Client: The site on our target, a DUF1871 domain-containing protein from Domibacillus, mixes hydrophobic helix surfaces with charged side chains and loop backbone. How does a nanobody cover the greasy parts without stranding polar groups away from water?

The target sequence is: MNETAQLNFALADVLQAFDPYKAGEGFYETEMADAIFAVHQQEDAVQLAAEIRRIYEHSFDEPMPGGNPIKLAETLLVIKNNSSCSL

The starting nanobody is: EVQLVESGGGLVQPGGSLTLSCAASGSISRVGLMAWYRQAPGKKRELVAGITARGVTFYMDSVKGRFTISRDNAKNSVYLQMNSLRAEDTAVYYCTAEVYEPGDPDSVDYWGQGTLVTVSS

The predicted pose of the binder on its target:
Amino acid sequence: MNETAQLNFALADVLQAFDPYKAGEGFYETEMADAIFAVHQQEDAVQLAAEIRRIYEHSFDEPMPGGNPIKLAETLLVIKNNSSCSL
Amino acid sequence: EVQLVESGGGLVQPGGSLTLSCAASGSISRVGLMAWYRQAPGKKRELVAGITARGVTFYMDSVKGRFTISRDNAKNSVYLQMNSLRAEDTAVYYCTAEVYEPGDPDSVDYWGQGTLVTVSS
Repeated sequence: MNETAQLNFALADVLQAFDPYKAGEGFYETEMADAIFAVHQQEDAVQLAAEIRRIYEHSFDEPMPGGNPIKLAETLLVIKNNSSCSL
Repeated sequence: EVQLVESGGGLVQPGGSLTLSCAASGSISRVGLMAWYRQAPGKKRELVAGITARGVTFYMDSVKGRFTISRDNAKNSVYLQMNSLRAEDTAVYYCTAEVYEPGDPDSVDYWGQGTLVTVSS
């Protein structure tokens, strides 16, 4: 339980730096929560990146600049797969 | 722009210990992830350990319990304490920082020049 919360805190910390629409800190709370859920459902970086793009584009009604956030997805999966919280 | 400078690499015997340091020379406030990667000769680069802006840590399985990543906010520095070293830990170790710029969908990755760790009798 505490390890799962630490994992989600790490994921949130990374996502808080992600500002694809120049909206600023605090404007992505719902998208971050949905992205964290997607991390727990996906094992593939390409699929996760596409899901994150879909989540953010749905909320903002604008194409995400630059395409799929592959590096972000890879980072989030690295955190999940290397967390002390394997349970 | 961020510059990362590693230090602390060297030759060490199996079972020994070594501390790697990474000092940042630019602002890294709000950096999503700082990490150590390593690359052994003829092998792909691999993540070793990471630490988030709020100090949450994680490790690859083969180093858990032997390596500790830590952060000194006052010095804007990240450290990797390596204990119980093995021959397979021999590699060039790189400090990295992932920086997200507003409006960019991907991070800008900053890498140090690397520091060589050799574990050998």

Consultant: Each trial probes that balance by mutating the nanobody and comparing it with the incumbent, the best design so far. All structures and binding effects here are computed predictions, not experimental measurements. Numbering runs sequentially along each chain, without an antibody scheme.

Client: Does R30K, in CDR1, sacrifice binding strength?

Consultant: No, predicted strength is preserved. The arginine only grazes target Q16 and A17, and lysine keeps the positive charge without settling on a partner. With nothing gained, the starting design remains the incumbent.

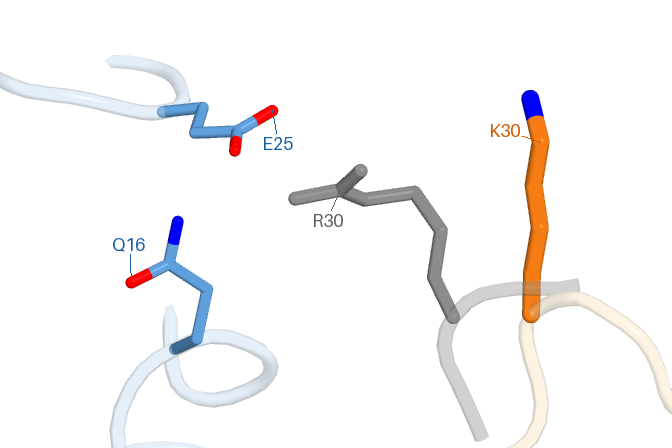
R30K near target Q16 and E25, with the old side chain gray, the new one orange and target residues blue. Only one of the repeated predictions is pictured each time, with dashes for its possible hydrogen bonds; a bond that most other predictions lack is treated as absent in the text.

Client: Does binding survive R30F intact?

Consultant: No, it is predicted to weaken greatly, and the variant cannot be placed reliably on the target. Since lysine is tolerated, this peripheral position may prefer a flexible, charged side chain to an aromatic ring. Binder R30 stays.

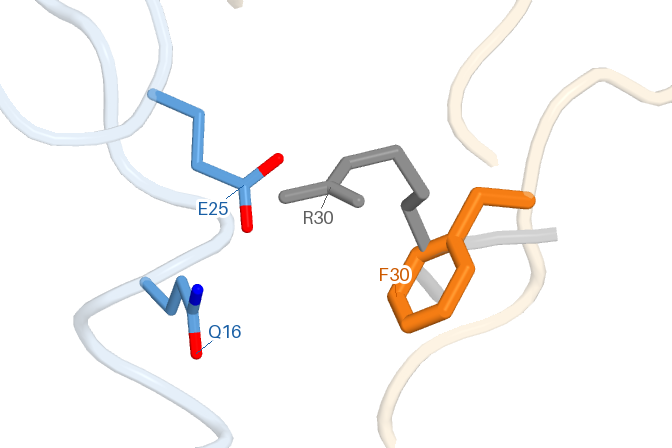
R30F laid onto the incumbent's pose, with target Q16 and E25.

Client: Does the G103W variant, altered in CDR3, bind less well than the incumbent?

Consultant: Yes, less well in the model. The glycine's backbone hydrogen-bonds to that of target D19, whereas the tryptophan variant has no dependable binding geometry. A bulky residue may disturb the loop's shape, and glycine is retained.

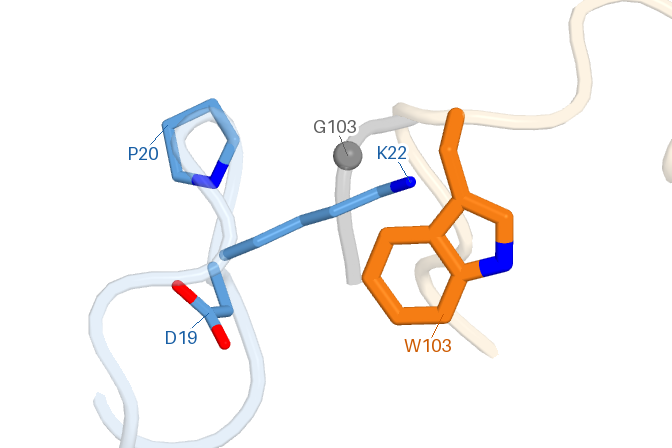
G103W laid onto the incumbent's pose, with target D19, P20 and K22.

Client: Does pairing E98L with Y100F in CDR3 sacrifice strength?

Consultant: No, computed strength is preserved. Leucine still rests against target T75 but loses glutamate's hydrogen bond to it. Phenylalanine keeps tyrosine's contacts with target A17, F18 and L72 and adds V14. The mutations could each be neutral or could cancel out, and the pair is not adopted.

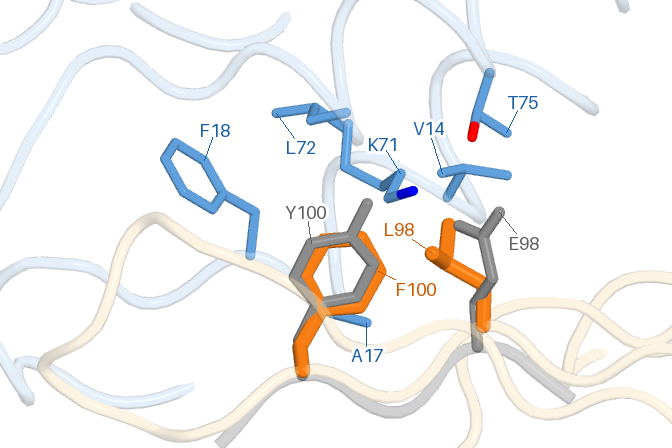
E98L and Y100F among target V14, A17, F18, K71, L72 and T75.

Client: Does binding survive D104F, also in CDR3, intact?

Consultant: Yes, intact by prediction. Aspartate merely brushes target F18 and P20, and phenylalanine brushes those and D19, so the ring apparently finds little to cover. Elsewhere, binder R54 switches its salt bridge from target D13 to E25. The incumbent stands.

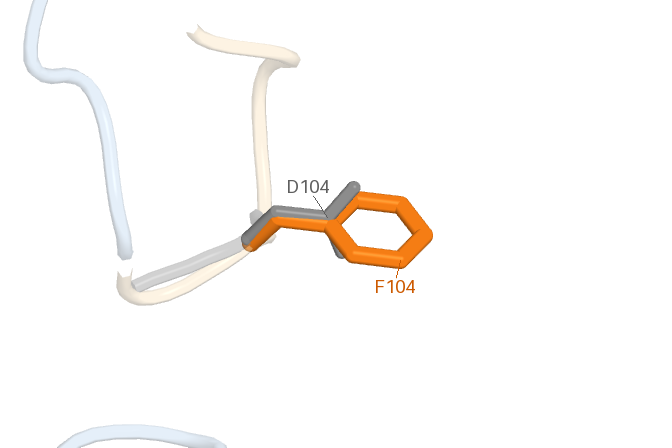
D104F, with no target residue near enough to be drawn.

Client: Does the CDR2 variant R54D bind less well than the incumbent?

Consultant: Yes, it is expected to bind far less well. The arginine lies against target D13, forming a salt bridge and a backbone hydrogen bond. The variant's placement is uncertain, but an acid facing that acid would plausibly be repelled. Arginine stays.

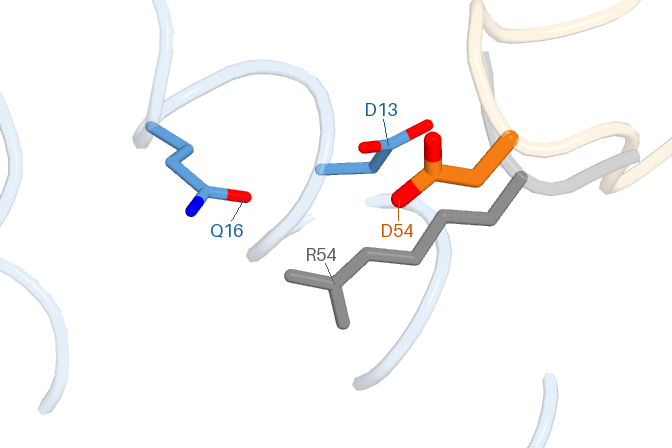
R54D with target D13 and Q16.

Client: Does E98N sacrifice binding strength?

Consultant: No, predicted strength improves greatly, making this the incumbent. Glutamate packs against and hydrogen-bonds to target T75, which asparagine here hardly reaches. Elsewhere, binder D106 gains packing on target P69 and a hydrogen bond to the backbone of target L72, and framework L47 meets target N82. Binder D109 loses its salt bridge to target K71. Removing a partly buried charge may lower the cost of shedding water and let the loop settle.

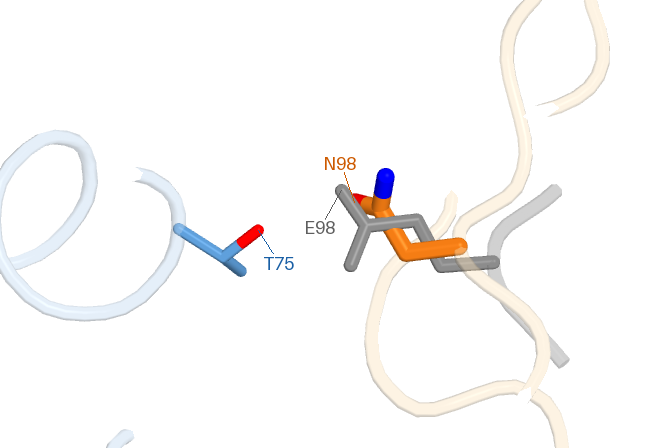
E98N beside target T75.

Client: Does binding survive L33R, in CDR1, intact?

Consultant: No, modelled binding weakens sharply, so leucine stays. It sits against target T75, while the arginine variant finds no convincing pose. A long, charged side chain is probably hard to accommodate against this part of the helix.

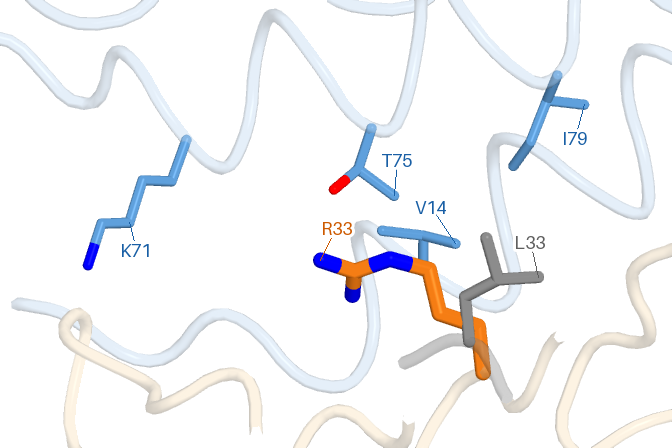
L33R laid onto the incumbent's pose, with target V14, K71, T75 and I79.

Client: Does the variant combining V56I in CDR2 with Y100F bind less well than the incumbent?

Consultant: No, it is predicted to bind better, and both mutations carry forward. Valine contacts target A10, while the larger isoleucine also reaches Q6 and F9. Phenylalanine covers the same target residues that tyrosine does in the incumbent: V14, A17, F18 and L72. Binder N98 also now packs against target T75. The wider reach of isoleucine is a plausible cause, but neither mutation is tested alone.

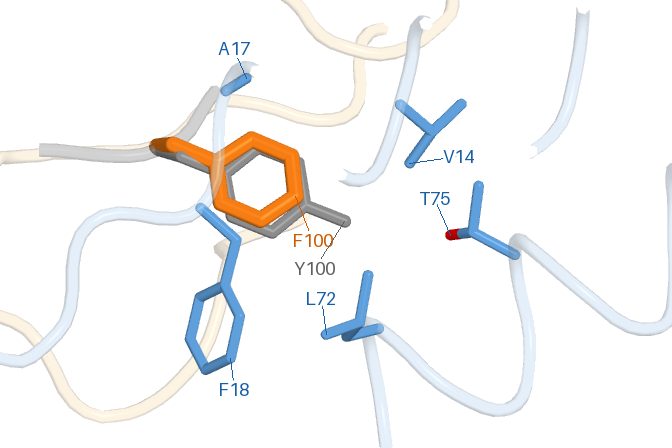
The Y100F part of the pair, with target V14, A17, F18, L72 and T75.

Client: Does R54S sacrifice binding strength?

Consultant: No, strength is preserved in the model. Serine gives up the salt bridge and packing with target D13, but keeps the backbone hydrogen bond and adds one through its hydroxyl. A neutral donor thus seems sufficient where aspartate is poorly tolerated. The incumbent keeps arginine.

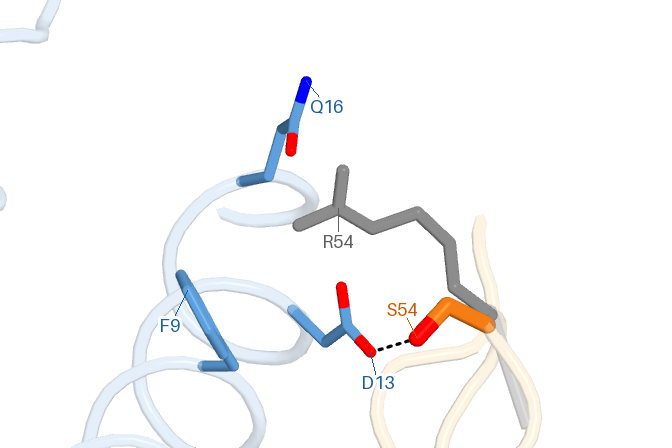
R54S with target F9, D13 and Q16.

Client: Does binding survive N98A intact?

Consultant: No, it is predicted to weaken. In the incumbent, asparagine both packs against and hydrogen-bonds to target T75, whereas alanine makes no lasting contact. Removing the original charge is therefore probably only part of the benefit, with a polar partner for that threonine also helping. Asparagine stays.

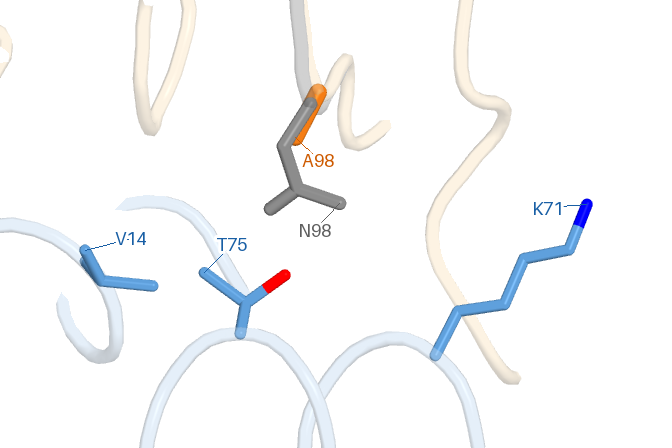
N98A with target V14, K71 and T75.

Client: Does the CDR2 variant F58L bind less well than the incumbent?

Consultant: No, just as well by prediction. Leucine takes over the ring's packing against target I79 and N82, suggesting that hydrophobic bulk matters more here than aromaticity. It brings no advantage, so phenylalanine remains.

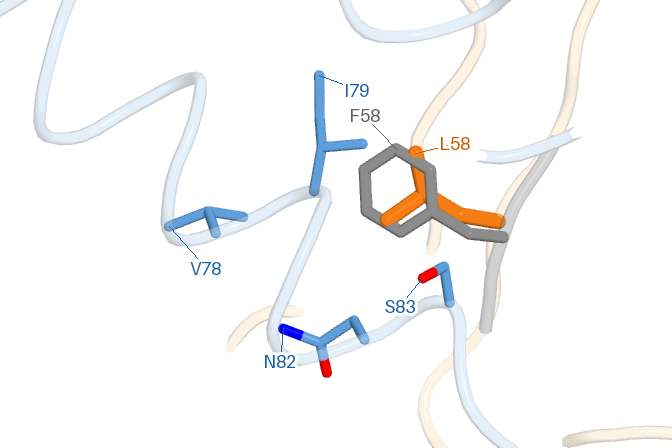
F58L with target V78, I79, N82 and S83.

Client: Does P105G, in CDR3, sacrifice binding strength?

Consultant: No, computed strength improves, and this becomes the incumbent. Proline presses against target M64 and P65, while glycine only skims them, along with F18, P20, G67 and P69. These lighter contacts do not explain the gain. Freeing the backbone from proline's ring may help the loop fit.

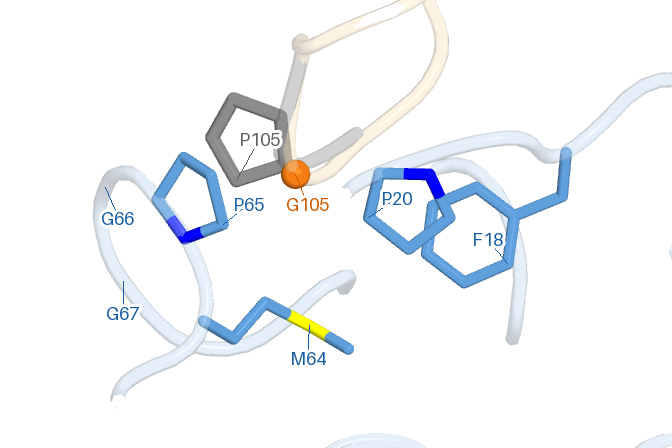
P105G with target F18, P20, M64, P65, G66 and G67.

Client: Does binding survive Y59L, in CDR2, intact?

Consultant: Yes, it is expected to stay intact. Tyrosine scarcely reaches target N82, and leucine scarcely reaches target S84, so this position seems to contribute little. The incumbent is unchanged.

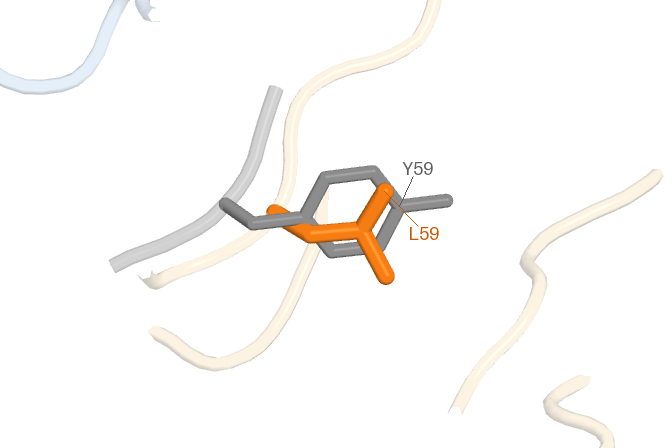
Y59L, with no target residue near enough to be drawn.

Client: Does the G103L variant bind less well than the incumbent?

Consultant: Yes, less well in the model, and it is set aside. The backbone hydrogen bond to target D19 disappears, and leucine finds no stable contact in exchange. Binder R30 gains a hydrogen bond to the backbone of target A17, but binder R54 loses its backbone bond to target D13.

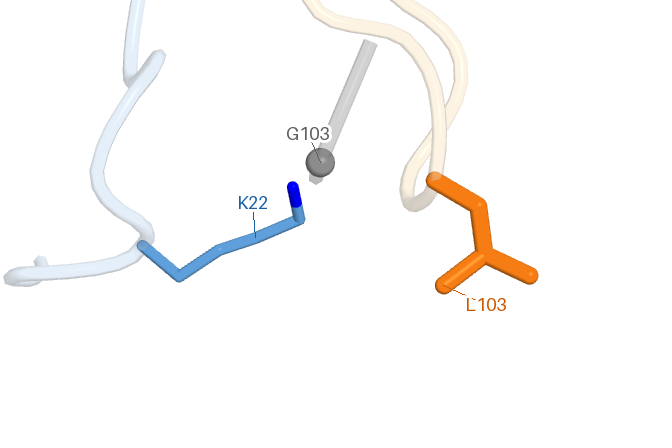
G103L with target K22, the old binder laid onto the new pose.

Client: Does G103F sacrifice binding strength?

Consultant: Yes, predicted strength is sacrificed. As with leucine, the bond to target D19 is lost, the new side chain has no consistent partner, and binder R54 loses its backbone bond to target D13. The disturbance appears to spread beyond CDR3, and glycine stays.

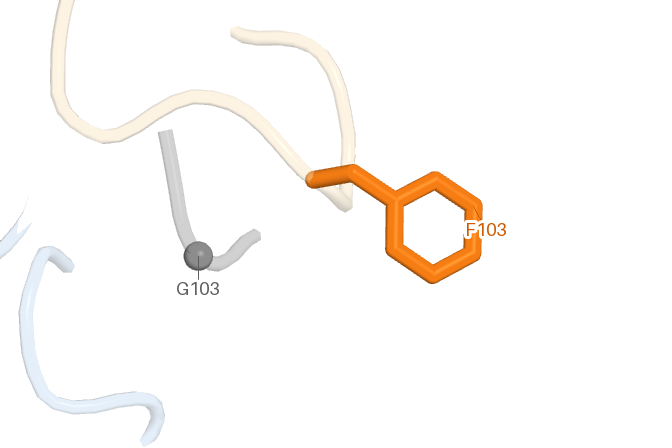
G103F, the old binder laid onto the new pose, with no target residue near enough to be drawn.

Client: Does binding survive G103S intact?

Consultant: No, modelled binding weakens greatly, so the incumbent holds. Even little serine loses the bond to target D19 and makes no firm contact. New backbone hydrogen bonds from binder T57 to target Q6 and binder P102 to target K22 do not compensate. The loop may need a backbone conformation that only glycine adopts easily.

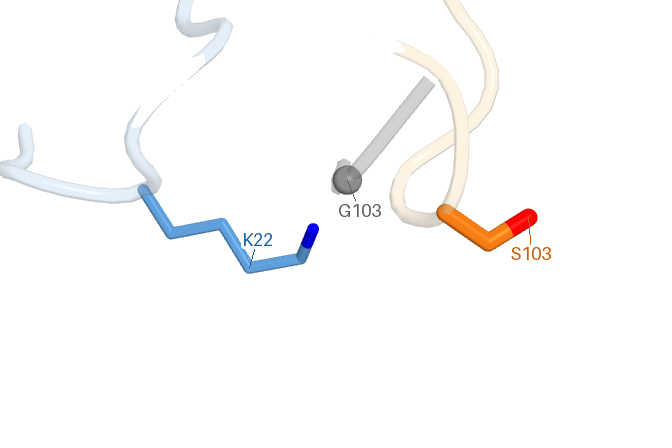
G103S with target K22, the old binder laid onto the new pose.

Client: Does the G103D variant bind less well than the incumbent?

Consultant: Yes, less well by prediction. Aspartate forms a salt bridge with target K22 but forfeits the backbone bond to target D19. The charge pair apparently cannot replace the close backbone fit, and glycine is kept.

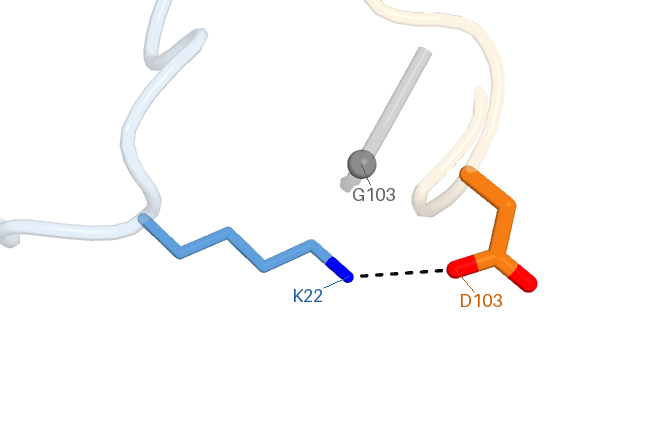
G103D with target K22, the old binder laid onto the new pose.

Client: Does F58L sacrifice strength now that the incumbent carries P105G?

Consultant: No, computed strength is again preserved. Phenylalanine here covers target V78, I79 and N82, while leucine holds only I79, and binder R54 loses its backbone bond to target D13. The contacts do not explain why these losses cost so little. Phenylalanine stays.

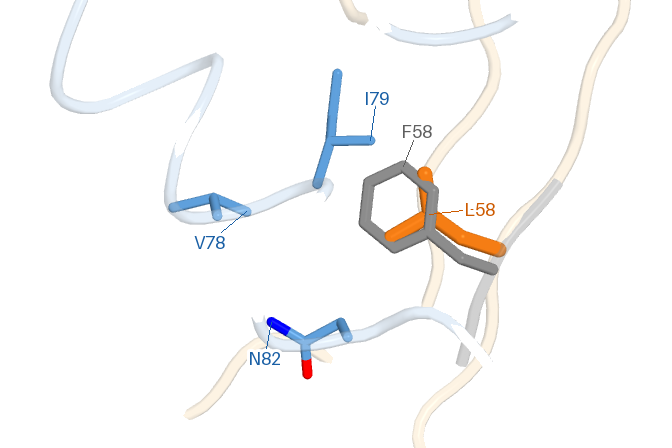
F58L with target V78, I79 and N82.

Client: Which design is best overall?

Consultant: The one carrying V56I, E98N, Y100F and P105G. It is predicted to bind far better than the start, with a confidently modelled interface.

Its sequence is: EVQLVESGGGLVQPGGSLTLSCAASGSISRVGLMAWYRQAPGKKRELVAGITARGITFYMDSVKGRFTISRDNAKNSVYLQMNSLRAEDTAVYYCTANVFEPGDGDSVDYWGQGTLVTVSS

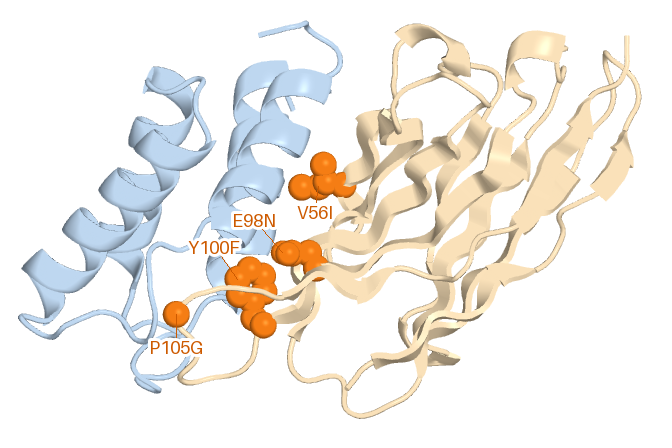
The whole final complex, with the target pale blue, the binder pale orange and side chains that differ from the start as orange spheres.

Client: What does this target want from a binder?

Consultant: The predictions favor hydrophobic cover for its helices: binder I56 on target Q6, F9 and A10, binder F100 on target V14, A17, F18 and L72, and binder L33 on target T75. Binder L47 and either phenylalanine or leucine at 58 cover the stretch from target V78 to N82.

They also favor well-matched polar partners. Target T75 suits neutral asparagine at binder 98 better than glutamate or alanine. Target D13 takes hydrogen bonds from binder T52 and from arginine or serine at 54. In CDR3, binder G103 pairs with the backbone of target D19, glycine is preferred to proline at 105, and binder D106 hydrogen-bonds to the backbone of target I70, K71 and L72. Binder L47, T52 and D106 are never varied, so their roles rest on modelled contacts alone.

On the binder, the predictions argue against an acid at 54, arginine at 33, phenylalanine at 30, and every replacement tried for G103, whether small, bulky or charged.